Client: Which surface of the target does this nanobody cover?

Consultant: A strand, neighbouring loops and the C-terminal helix of a YlxR domain-containing protein from Luteimicrobium subarcticum. The structures and every effect on binding are computational predictions, not measurements.

Client: Here is the target: MSYAPHESAPRTGSSGLPTSDDRRSQGPVGPAGPVRTCIGCRERVPRSDLVRLVVRQDGAPALVVDAACRMPGRGAWLHPRVRCLELAERRHAFTRALRHSGPLDTDDVRRFVAEHQE

And the starting nanobody: QVQLQESGGGLVQAGGSLRLSCAASGGTFRLYTMGWFRQAPGKEREFVAASTGSGRSTYYADSVRGRFTISRDNAKNTVYLEMNSLKPEDTAVYYCAASSLFTSRVSNPSEYDFWGQGTQVTVSS

A model of the two together, with the target as the first chain:
């Protein structure tokens, strides 16, 4: 299962707050923040470690990075690093997870990973 | 929610130079594709330049290649357009734009979700 909608509902324990004080489960990032599985390495990590990928269908189908998480449709999540992109490509994980048969242009994702890994 | 504010426009003689700035707030600036477009009176808005990601990929319309340079400073959340060797046909309102996608389809205005108000550049002959 690689589809991951926008997760915006934190656990109740992280919603507190301003009372005062008591330093419960409310750290700066919150351990209850959204978690997603990287489609490459299959690790479950905080969403902030990953980028959302979607298929754009206007023209030749392409995998694009949805940087603002605003595009509708099925998405997949990826660590922005070469290892994870290569794992996903080798296993044909994008076509399976995004329910897309046929060729898929990955140039934009490859360029994004190259710009952000180093 | 990204907000964009251009500055640096004005009146300049042909052959002169100007530097436009666009300050961005909201969102994660370094992930967005940033573009410059312009619109002259009676014409459609046209692509000028774009910078993707951290600035490693830059794109230019043929009419400005070699004269204009796009750059960005991700620490200041600002994109720049350095315009040299200006011609009267460069006279236009210049708009800064941001795309919520990381995309190489940089010349199509429909790829950009956020737009500034524009800054007037007038090049006198």
């Amino acid at each position: 299962m690689s589809y991951a909608p926008h997760e915006s509902a934190p656990r109740t324990g992280s919603s507190g707050l301003p009372t005062s004080d008591d330093r419960r489960s409310q750290g700066p990032v919150g351990p209850a923040g959204p978690v997603r599985t990287c489609i490459g390495c299959r690790e479950r990590v905080p969403r902030s470690d990953l980028v959302r990928l979607v298929v754009r269908q206007d023209g030749a189908p392409a995998l694009v990075v949805d940087a603002a998480c605003r595009m509708p449709g099925r998405g997949a999540w990826l660590h922005p690093r070469v290892r994870c992109l290569e794992l996903a490509e080798r296993r044909h994980a994008f076509t399976r997870a995004l329910r897309h048969s046929g060729p898929l242009d990955t140039d934009d994702v490859r360029r994004f990973v190259a710009e952000h890994q180093e | 929610q990204v907000q964009l504010q251009e500055s640096g426009g004005g009146l300049v003689q042909a052959g002169g130079s100007l530097r436009l700035s666009c300050a961005a707030s909201g969102g994660t600036f370094r992930l967005y594709t940033m573009g410059w477009f312009r619109q002259a009176p009676g014409k459609e808005r046209e692509f000028v330049a774009a910078s993707t990601g951290s600035g490693r990929s830059t794109y230019y319309a043929d009419s400005v290649r070699g004269r204009f340079t796009i750059s960005r400073d991700n620490a200041k959340n600002t994109v720049y357009l350095e315009m040299n060797s200006l011609k009267p046909e460069d006279t236009a309102v210049y708009y800064c734009a941001a795309s919520s996608l990381f995309t190489s389809r940089v010349s199509n205005p429909s790829e950009y979700d956020f737009w500034g108000q524009g800054t007037q550049v007038t090049v006198s002959s």

How do they meet?

Consultant: The binder's CDR3 pairs its backbone with target Val65, Ala67 and Ala68. CDR1 rests against target Phe112, and CDR2 hydrogen-bonds to target Glu115. Each design is built on and compared with the reference, the best so far.

Client: What does p.Ser100Asn/p.Phe114Ile do in CDR3?

Consultant: Predicted binding is stronger, making this the reference. Binder Asn100 keeps serine's backbone bonds and adds packing against target Ala68, while Ile114 gives up a glancing contact with target Arg70. Neither replacement can be credited separately.

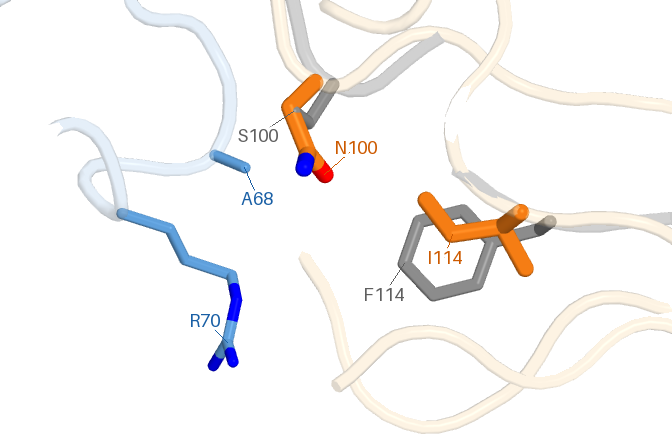
Replacements p.Ser100Asn/p.Phe114Ile, with old side chains gray, new ones orange, and target Ala68 and Arg70 blue. In every panel, a dashed line is a polar contact in that particular model; the text goes by what most predictions agree on, which may be fewer bonds.

Client: And p.Leu31Phe in CDR1?

Consultant: Predicted binding is about the same, so the reference stays. Leucine touches target Phe112; the ring also reaches Leu50, Val51, Pro80 and His116. Rearranged CDR2 hydrogen bonds to target Glu115 may offset that extra packing.

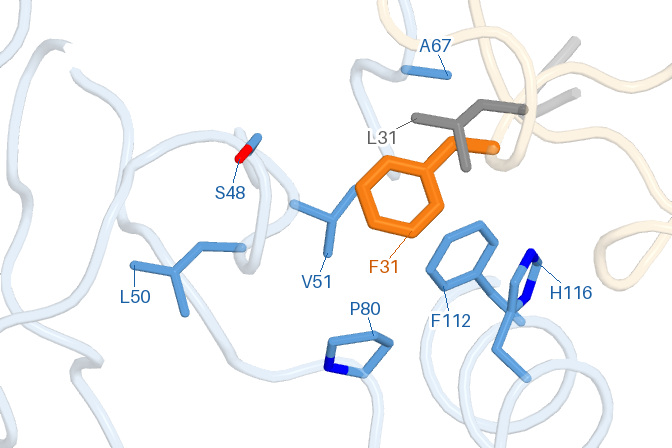
Replacement p.Leu31Phe with target Leu50, Val51, Pro80, Phe112 and His116.

Client: How about p.Arg56Trp/p.Ser57Arg in CDR2?

Consultant: It is strongly disfavored by the calculation, with no reliable placement of the binder. In the reference, binder Arg56 bonds to the backbone of target Glu115 and Gln117, and binder Ser57 to Glu115. Bulkier residues may not fit this polar network.

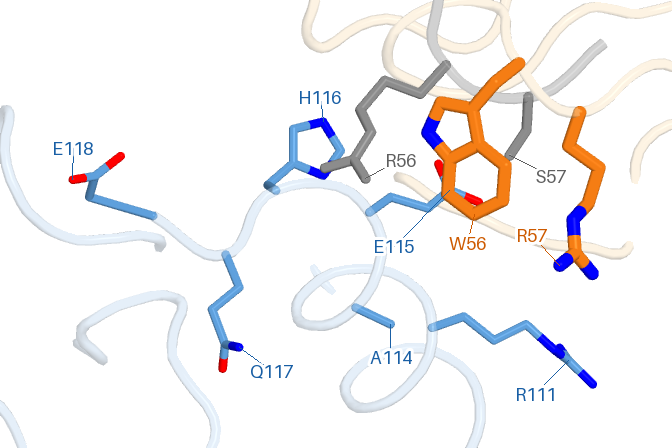
Replacements p.Arg56Trp/p.Ser57Arg near target Glu115, His116 and Gln117.

Client: What happens with p.Arg30Ala in CDR1?

Consultant: Predicted binding is weaker. Arginine only grazes target Ser48, and alanine target His116, which explains little. Binder Gly53 loses its backbone bond to target Glu115, so the cost may be indirect.

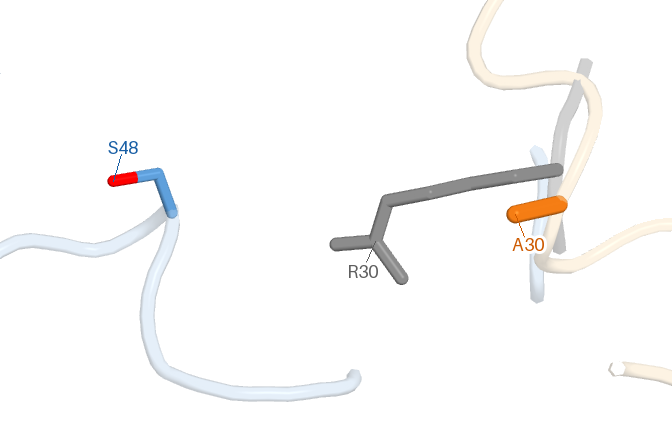
Replacement p.Arg30Ala beside target Ser48.

Client: And p.Ser104Ile/p.Arg105Pro in CDR3?

Consultant: The calculation is essentially indifferent, and the reference stands. Binder Ser104's hydrogen bond to target Asp108 disappears, as does binder Arg105's salt bridge to target Asp58. The binder shifts, and new contacts with target Ser48 and Glu115 perhaps compensate.

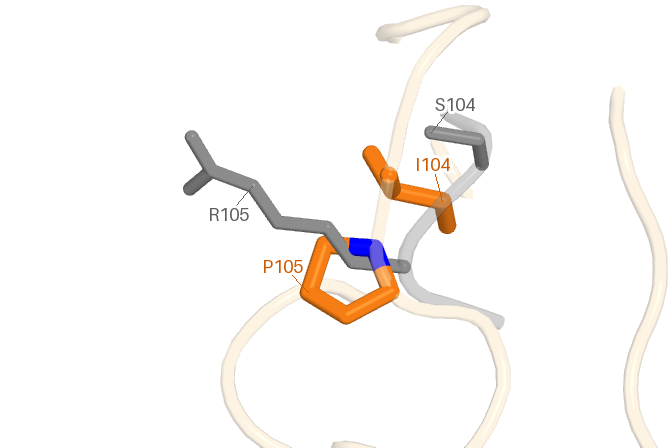
Replacements p.Ser104Ile/p.Arg105Pro, with the old binder overlaid on the new pose.

Client: What about p.Phe102Ile/p.Ser104His in that loop?

Consultant: It is a poorer predicted binder. Binder Ile102 keeps the backbone bond to target Val65 but lacks the ring's packing against Asp108, Arg111 and Glu115. Binder His104 still bonds to target Asp108. Lost reach along the helix is a plausible cause, though not isolated.

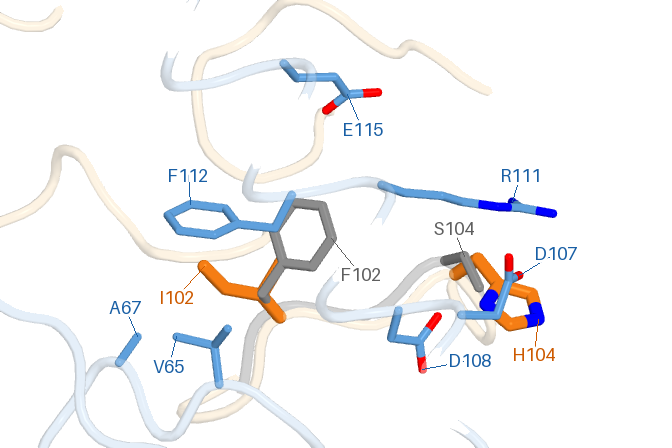
Replacements p.Phe102Ile/p.Ser104His with target Val65, Asp108, Arg111, Phe112 and Glu115.

Client: How does p.Ser57Thr fare in CDR2?

Consultant: Predicted binding hardly changes, so serine stays. Either hydroxyl bonds to target Glu115, and the extra methyl seems to add nothing.

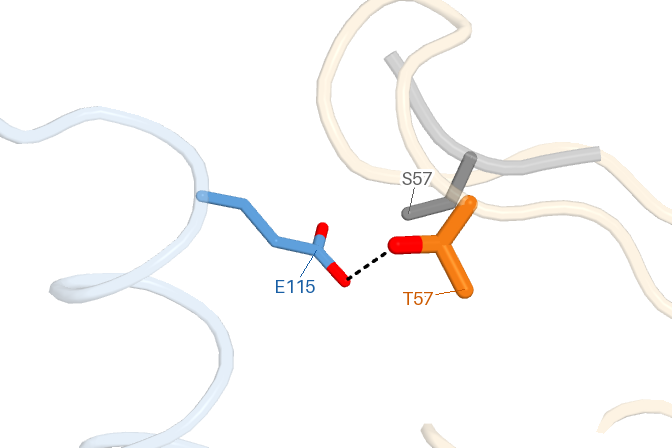
Replacement p.Ser57Thr beside target Glu115.

Client: And p.Thr52Arg/p.Glu111Ser, in CDR2 and CDR3?

Consultant: The pair is computed to be highly unfavorable, leaving the binding pose uncertain. Binder Thr52 normally hydrogen-bonds to target Glu115, and binder Glu111 forms a salt bridge with target Arg56. Crowding by the long arginine, loss of that bridge, or both could be responsible.

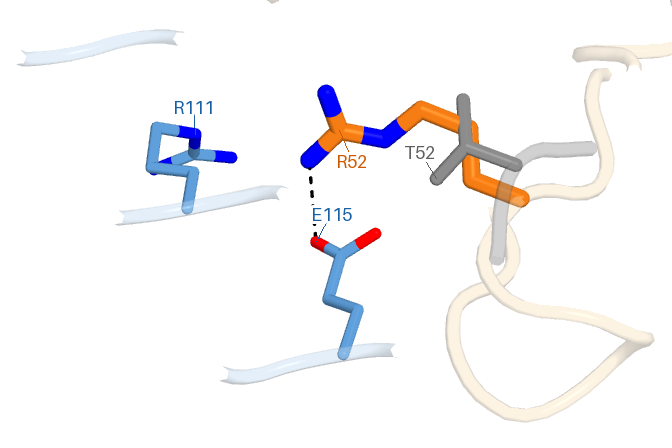
Replacement p.Thr52Arg near target Arg111 and Glu115.

Client: What does p.Leu101Tyr/p.Phe102Pro do in CDR3?

Consultant: Predicted binding is far weaker, and no dependable complex emerges. Binder Leu101 nestles against target Arg56, Val64, Asp66 and Met71, where tyrosine may be too large. Proline removes both the aromatic ring and the backbone NH, potentially disrupting the pairing with target Val65.

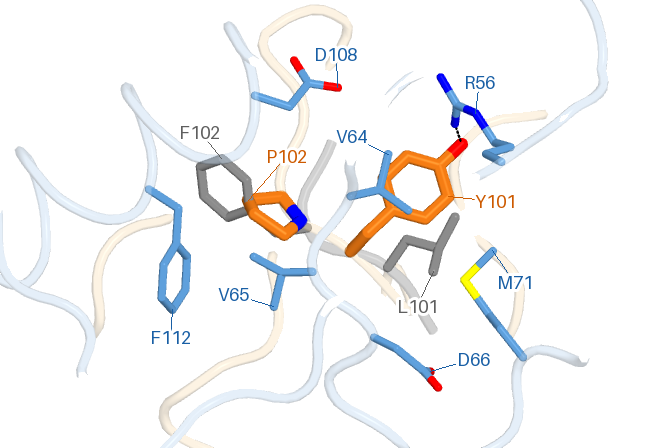
Replacements p.Leu101Tyr/p.Phe102Pro with target Val64, Val65, Asp66, Met71 and Phe112.

Client: And p.Asn100Gln/p.Glu111Met, also in CDR3?

Consultant: That design is disfavored by the calculation. Binder Gln100 preserves asparagine's contacts, while Met111 merely rests against target Arg56, where glutamate makes a salt bridge. The missing charge pairing may be the cost.

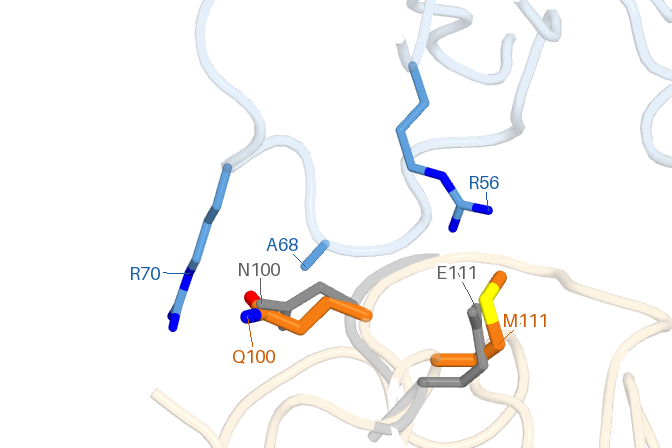
Replacements p.Asn100Gln/p.Glu111Met with target Arg56, Ala68 and Arg70.

Client: What about p.Asn100Lys alone?

Consultant: It is a much poorer predicted binder and cannot be placed with confidence. Asparagine sits against target Ala68; a long, positive lysine might be repelled by nearby target Arg70, unsettling the backbone pairing.

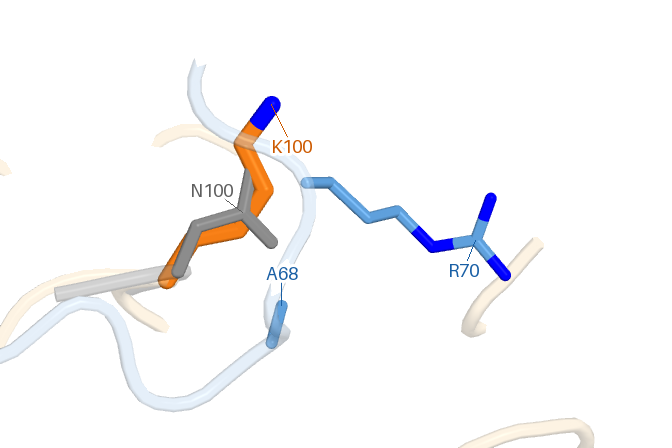
Replacement p.Asn100Lys near target Ala68 and Arg70.

Client: And p.Phe102Tyr?

Consultant: This is favored by the calculation and becomes the reference. The ring keeps its packing against target Val65, Asp108, Arg111, Phe112 and Glu115, and the backbone pairing survives. The added hydroxyl bonds to Glu115, which probably explains the gain.

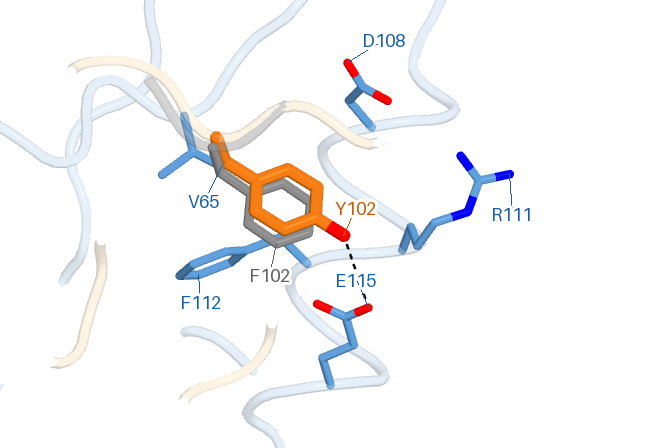
Replacement p.Phe102Tyr with target Val65, Asp108, Arg111, Phe112 and Glu115.

Client: What does p.Leu31Phe do on this reference?

Consultant: Predicted binding is stronger, and the replacement is carried forward. The ring again extends beyond target Phe112 to Leu50, Val51, Pro80 and His116, a largely hydrophobic patch. Some CDR2 bonds are lost, but binder Ser57 now keeps hold of target Glu115. The backgrounds differ only by binder Tyr102, which may help accommodate the ring.

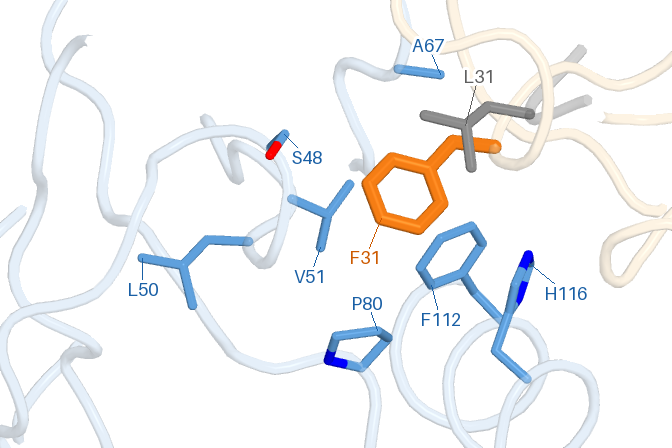
Replacement p.Leu31Phe among target Leu50, Val51, Pro80, Phe112 and His116.

Client: How about p.Arg30Ser/p.Asn100Ser?

Consultant: It is computed to be unfavorable. Binder Ser30 loses arginine's hydrogen bonds with target Ser48 and His116. Binder Ser100 keeps the backbone pairing but trades packing against target Ala68 for a bond to Arg70. Even a new salt bridge from binder Asp113 to target Arg70 apparently cannot compensate.

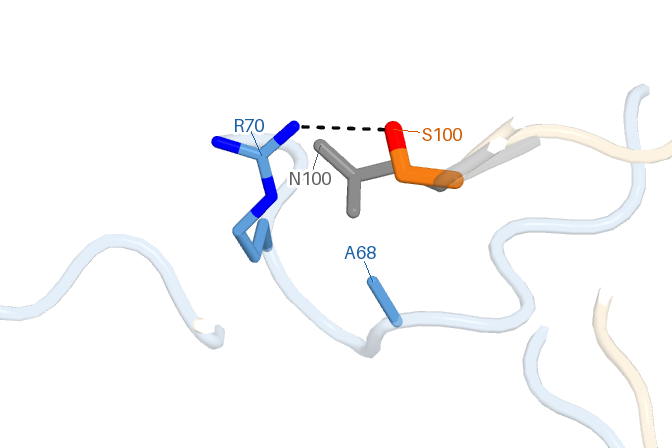
Replacement p.Asn100Ser beside target Ala68 and Arg70.

Client: And p.Gly26Leu/p.Ser104Asp, in CDR1 and CDR3?

Consultant: This is a better predicted binder and the new reference. Binder Asp104 turns serine's hydrogen bond with target Arg111 into a salt bridge, despite the like charge of target Asp108 nearby. That bridge is the likelier cause, since binder position 26 makes no lasting contact either way, but leucine could contribute indirectly.

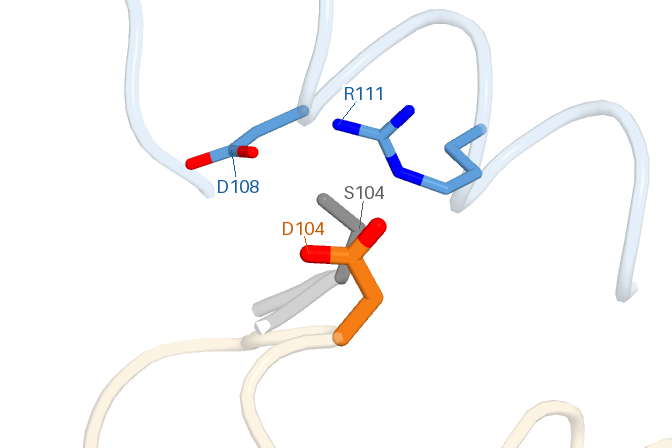
Replacement p.Ser104Asp with target Asp108 and Arg111.

Client: What happens with p.Arg30Met/p.Leu101Asp?

Consultant: Predicted binding is much weaker, with no trustworthy pose. Methionine lacks arginine's donors for the backbone of target Ser48. Aspartate puts a negative charge where leucine lies against target Asp66 and Met71, plausibly exchanging packing for repulsion.

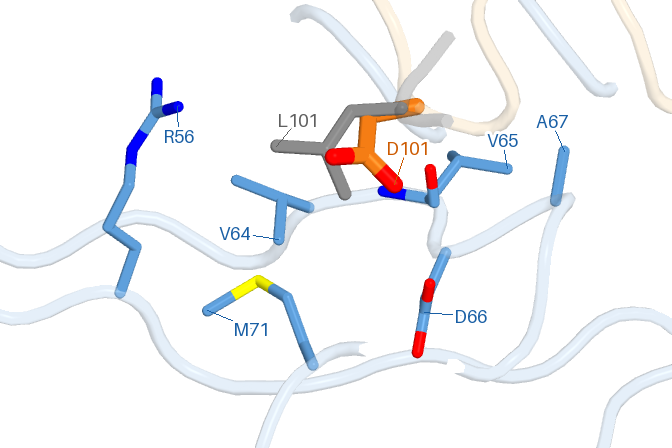
Replacement p.Leu101Asp, overlaid on the earlier pose, near target Arg56, Asp66 and Met71.

Client: And p.Phe31Tyr/p.Tyr102Phe?

Consultant: The calculation strongly disfavors it. Binder Tyr31 keeps its packing and adds bonds to the backbone of target Asp49 and Leu50, but the binder shifts. Binder positions 102 and 59 lose their bonds to target Glu115, and CDR2 those to target His116. Undoing the earlier tyrosine gain probably hurts, and the new hydroxyl may help displace the binder.

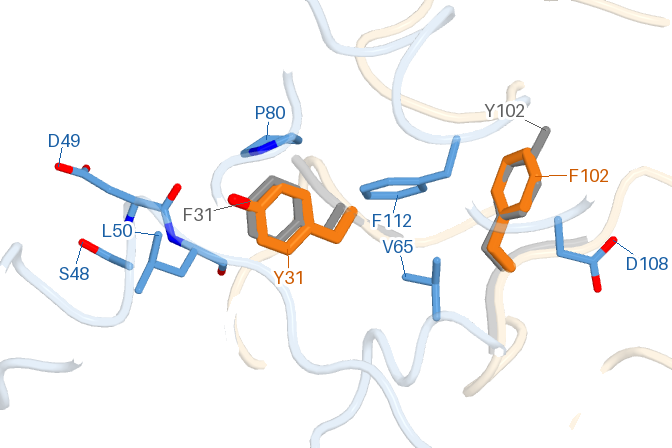
Replacements p.Phe31Tyr/p.Tyr102Phe with target Asp49, Leu50, Val65 and Phe112.

Client: What about p.Arg30Ile/p.Gly53Val, in CDR1 and CDR2?

Consultant: It is a far poorer predicted binder whose placement is unresolved. Isoleucine cannot reproduce arginine's bond to target Ser48. Binder Gly53 bonds through its backbone to target Glu115, a close approach that branched valine may obstruct.

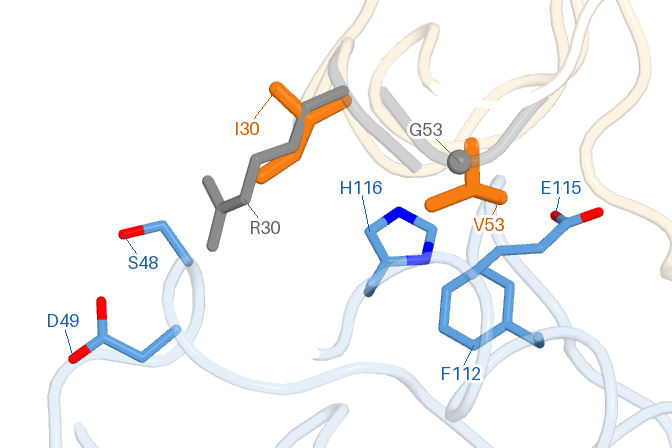
Replacements p.Arg30Ile/p.Gly53Val, overlaid on the earlier pose, near target Ser48, Glu115 and His116.

Client: Which design is best overall?

Consultant: The one carrying p.Gly26Leu/p.Leu31Phe/p.Ser100Asn/p.Phe102Tyr/p.Ser104Asp/p.Phe114Ile. Its predicted binding is far stronger than the starting nanobody's, and its interface is confidently modelled.

Its sequence is: QVQLQESGGGLVQAGGSLRLSCAASLGTFRFYTMGWFRQAPGKEREFVAASTGSGRSTYYADSVRGRFTISRDNAKNTVYLEMNSLKPEDTAVYYCAASNLYTDRVSNPSEYDIWGQGTQVTVSS

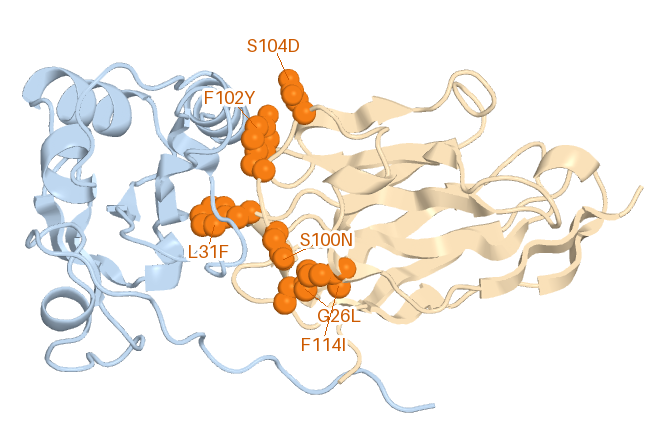
The final complex, with the target pale blue, the binder pale orange and side chains that differ from the start as orange spheres.

Client: So what does this target want from a binder?

Consultant: The predictions favor aromatic rings around target Phe112: binder Tyr102, whose hydroxyl reaches target Glu115, and, in its company, binder Phe31 on the hydrophobic patch. They favor CDR3 backbone pairing with target Val65, Ala67 and Ala68, with neutral asparagine at binder position 100, hydrophobic leucine at 101 and probably aspartate at 104, facing target Arg111.

They also favor keeping binder Arg30 and the CDR2 hydrogen-bond network around target Glu115 and His116, including binder Thr52, Gly53, Arg56 and a small hydroxyl residue at 57.

On the binder, they argue against lysine at 100 and alanine at 30. Less certainly, because the replacements come in pairs, they discourage bulkier CDR2 residues, aspartate or tyrosine at 101, proline or isoleucine at 102, tyrosine at 31, and losing Glu111.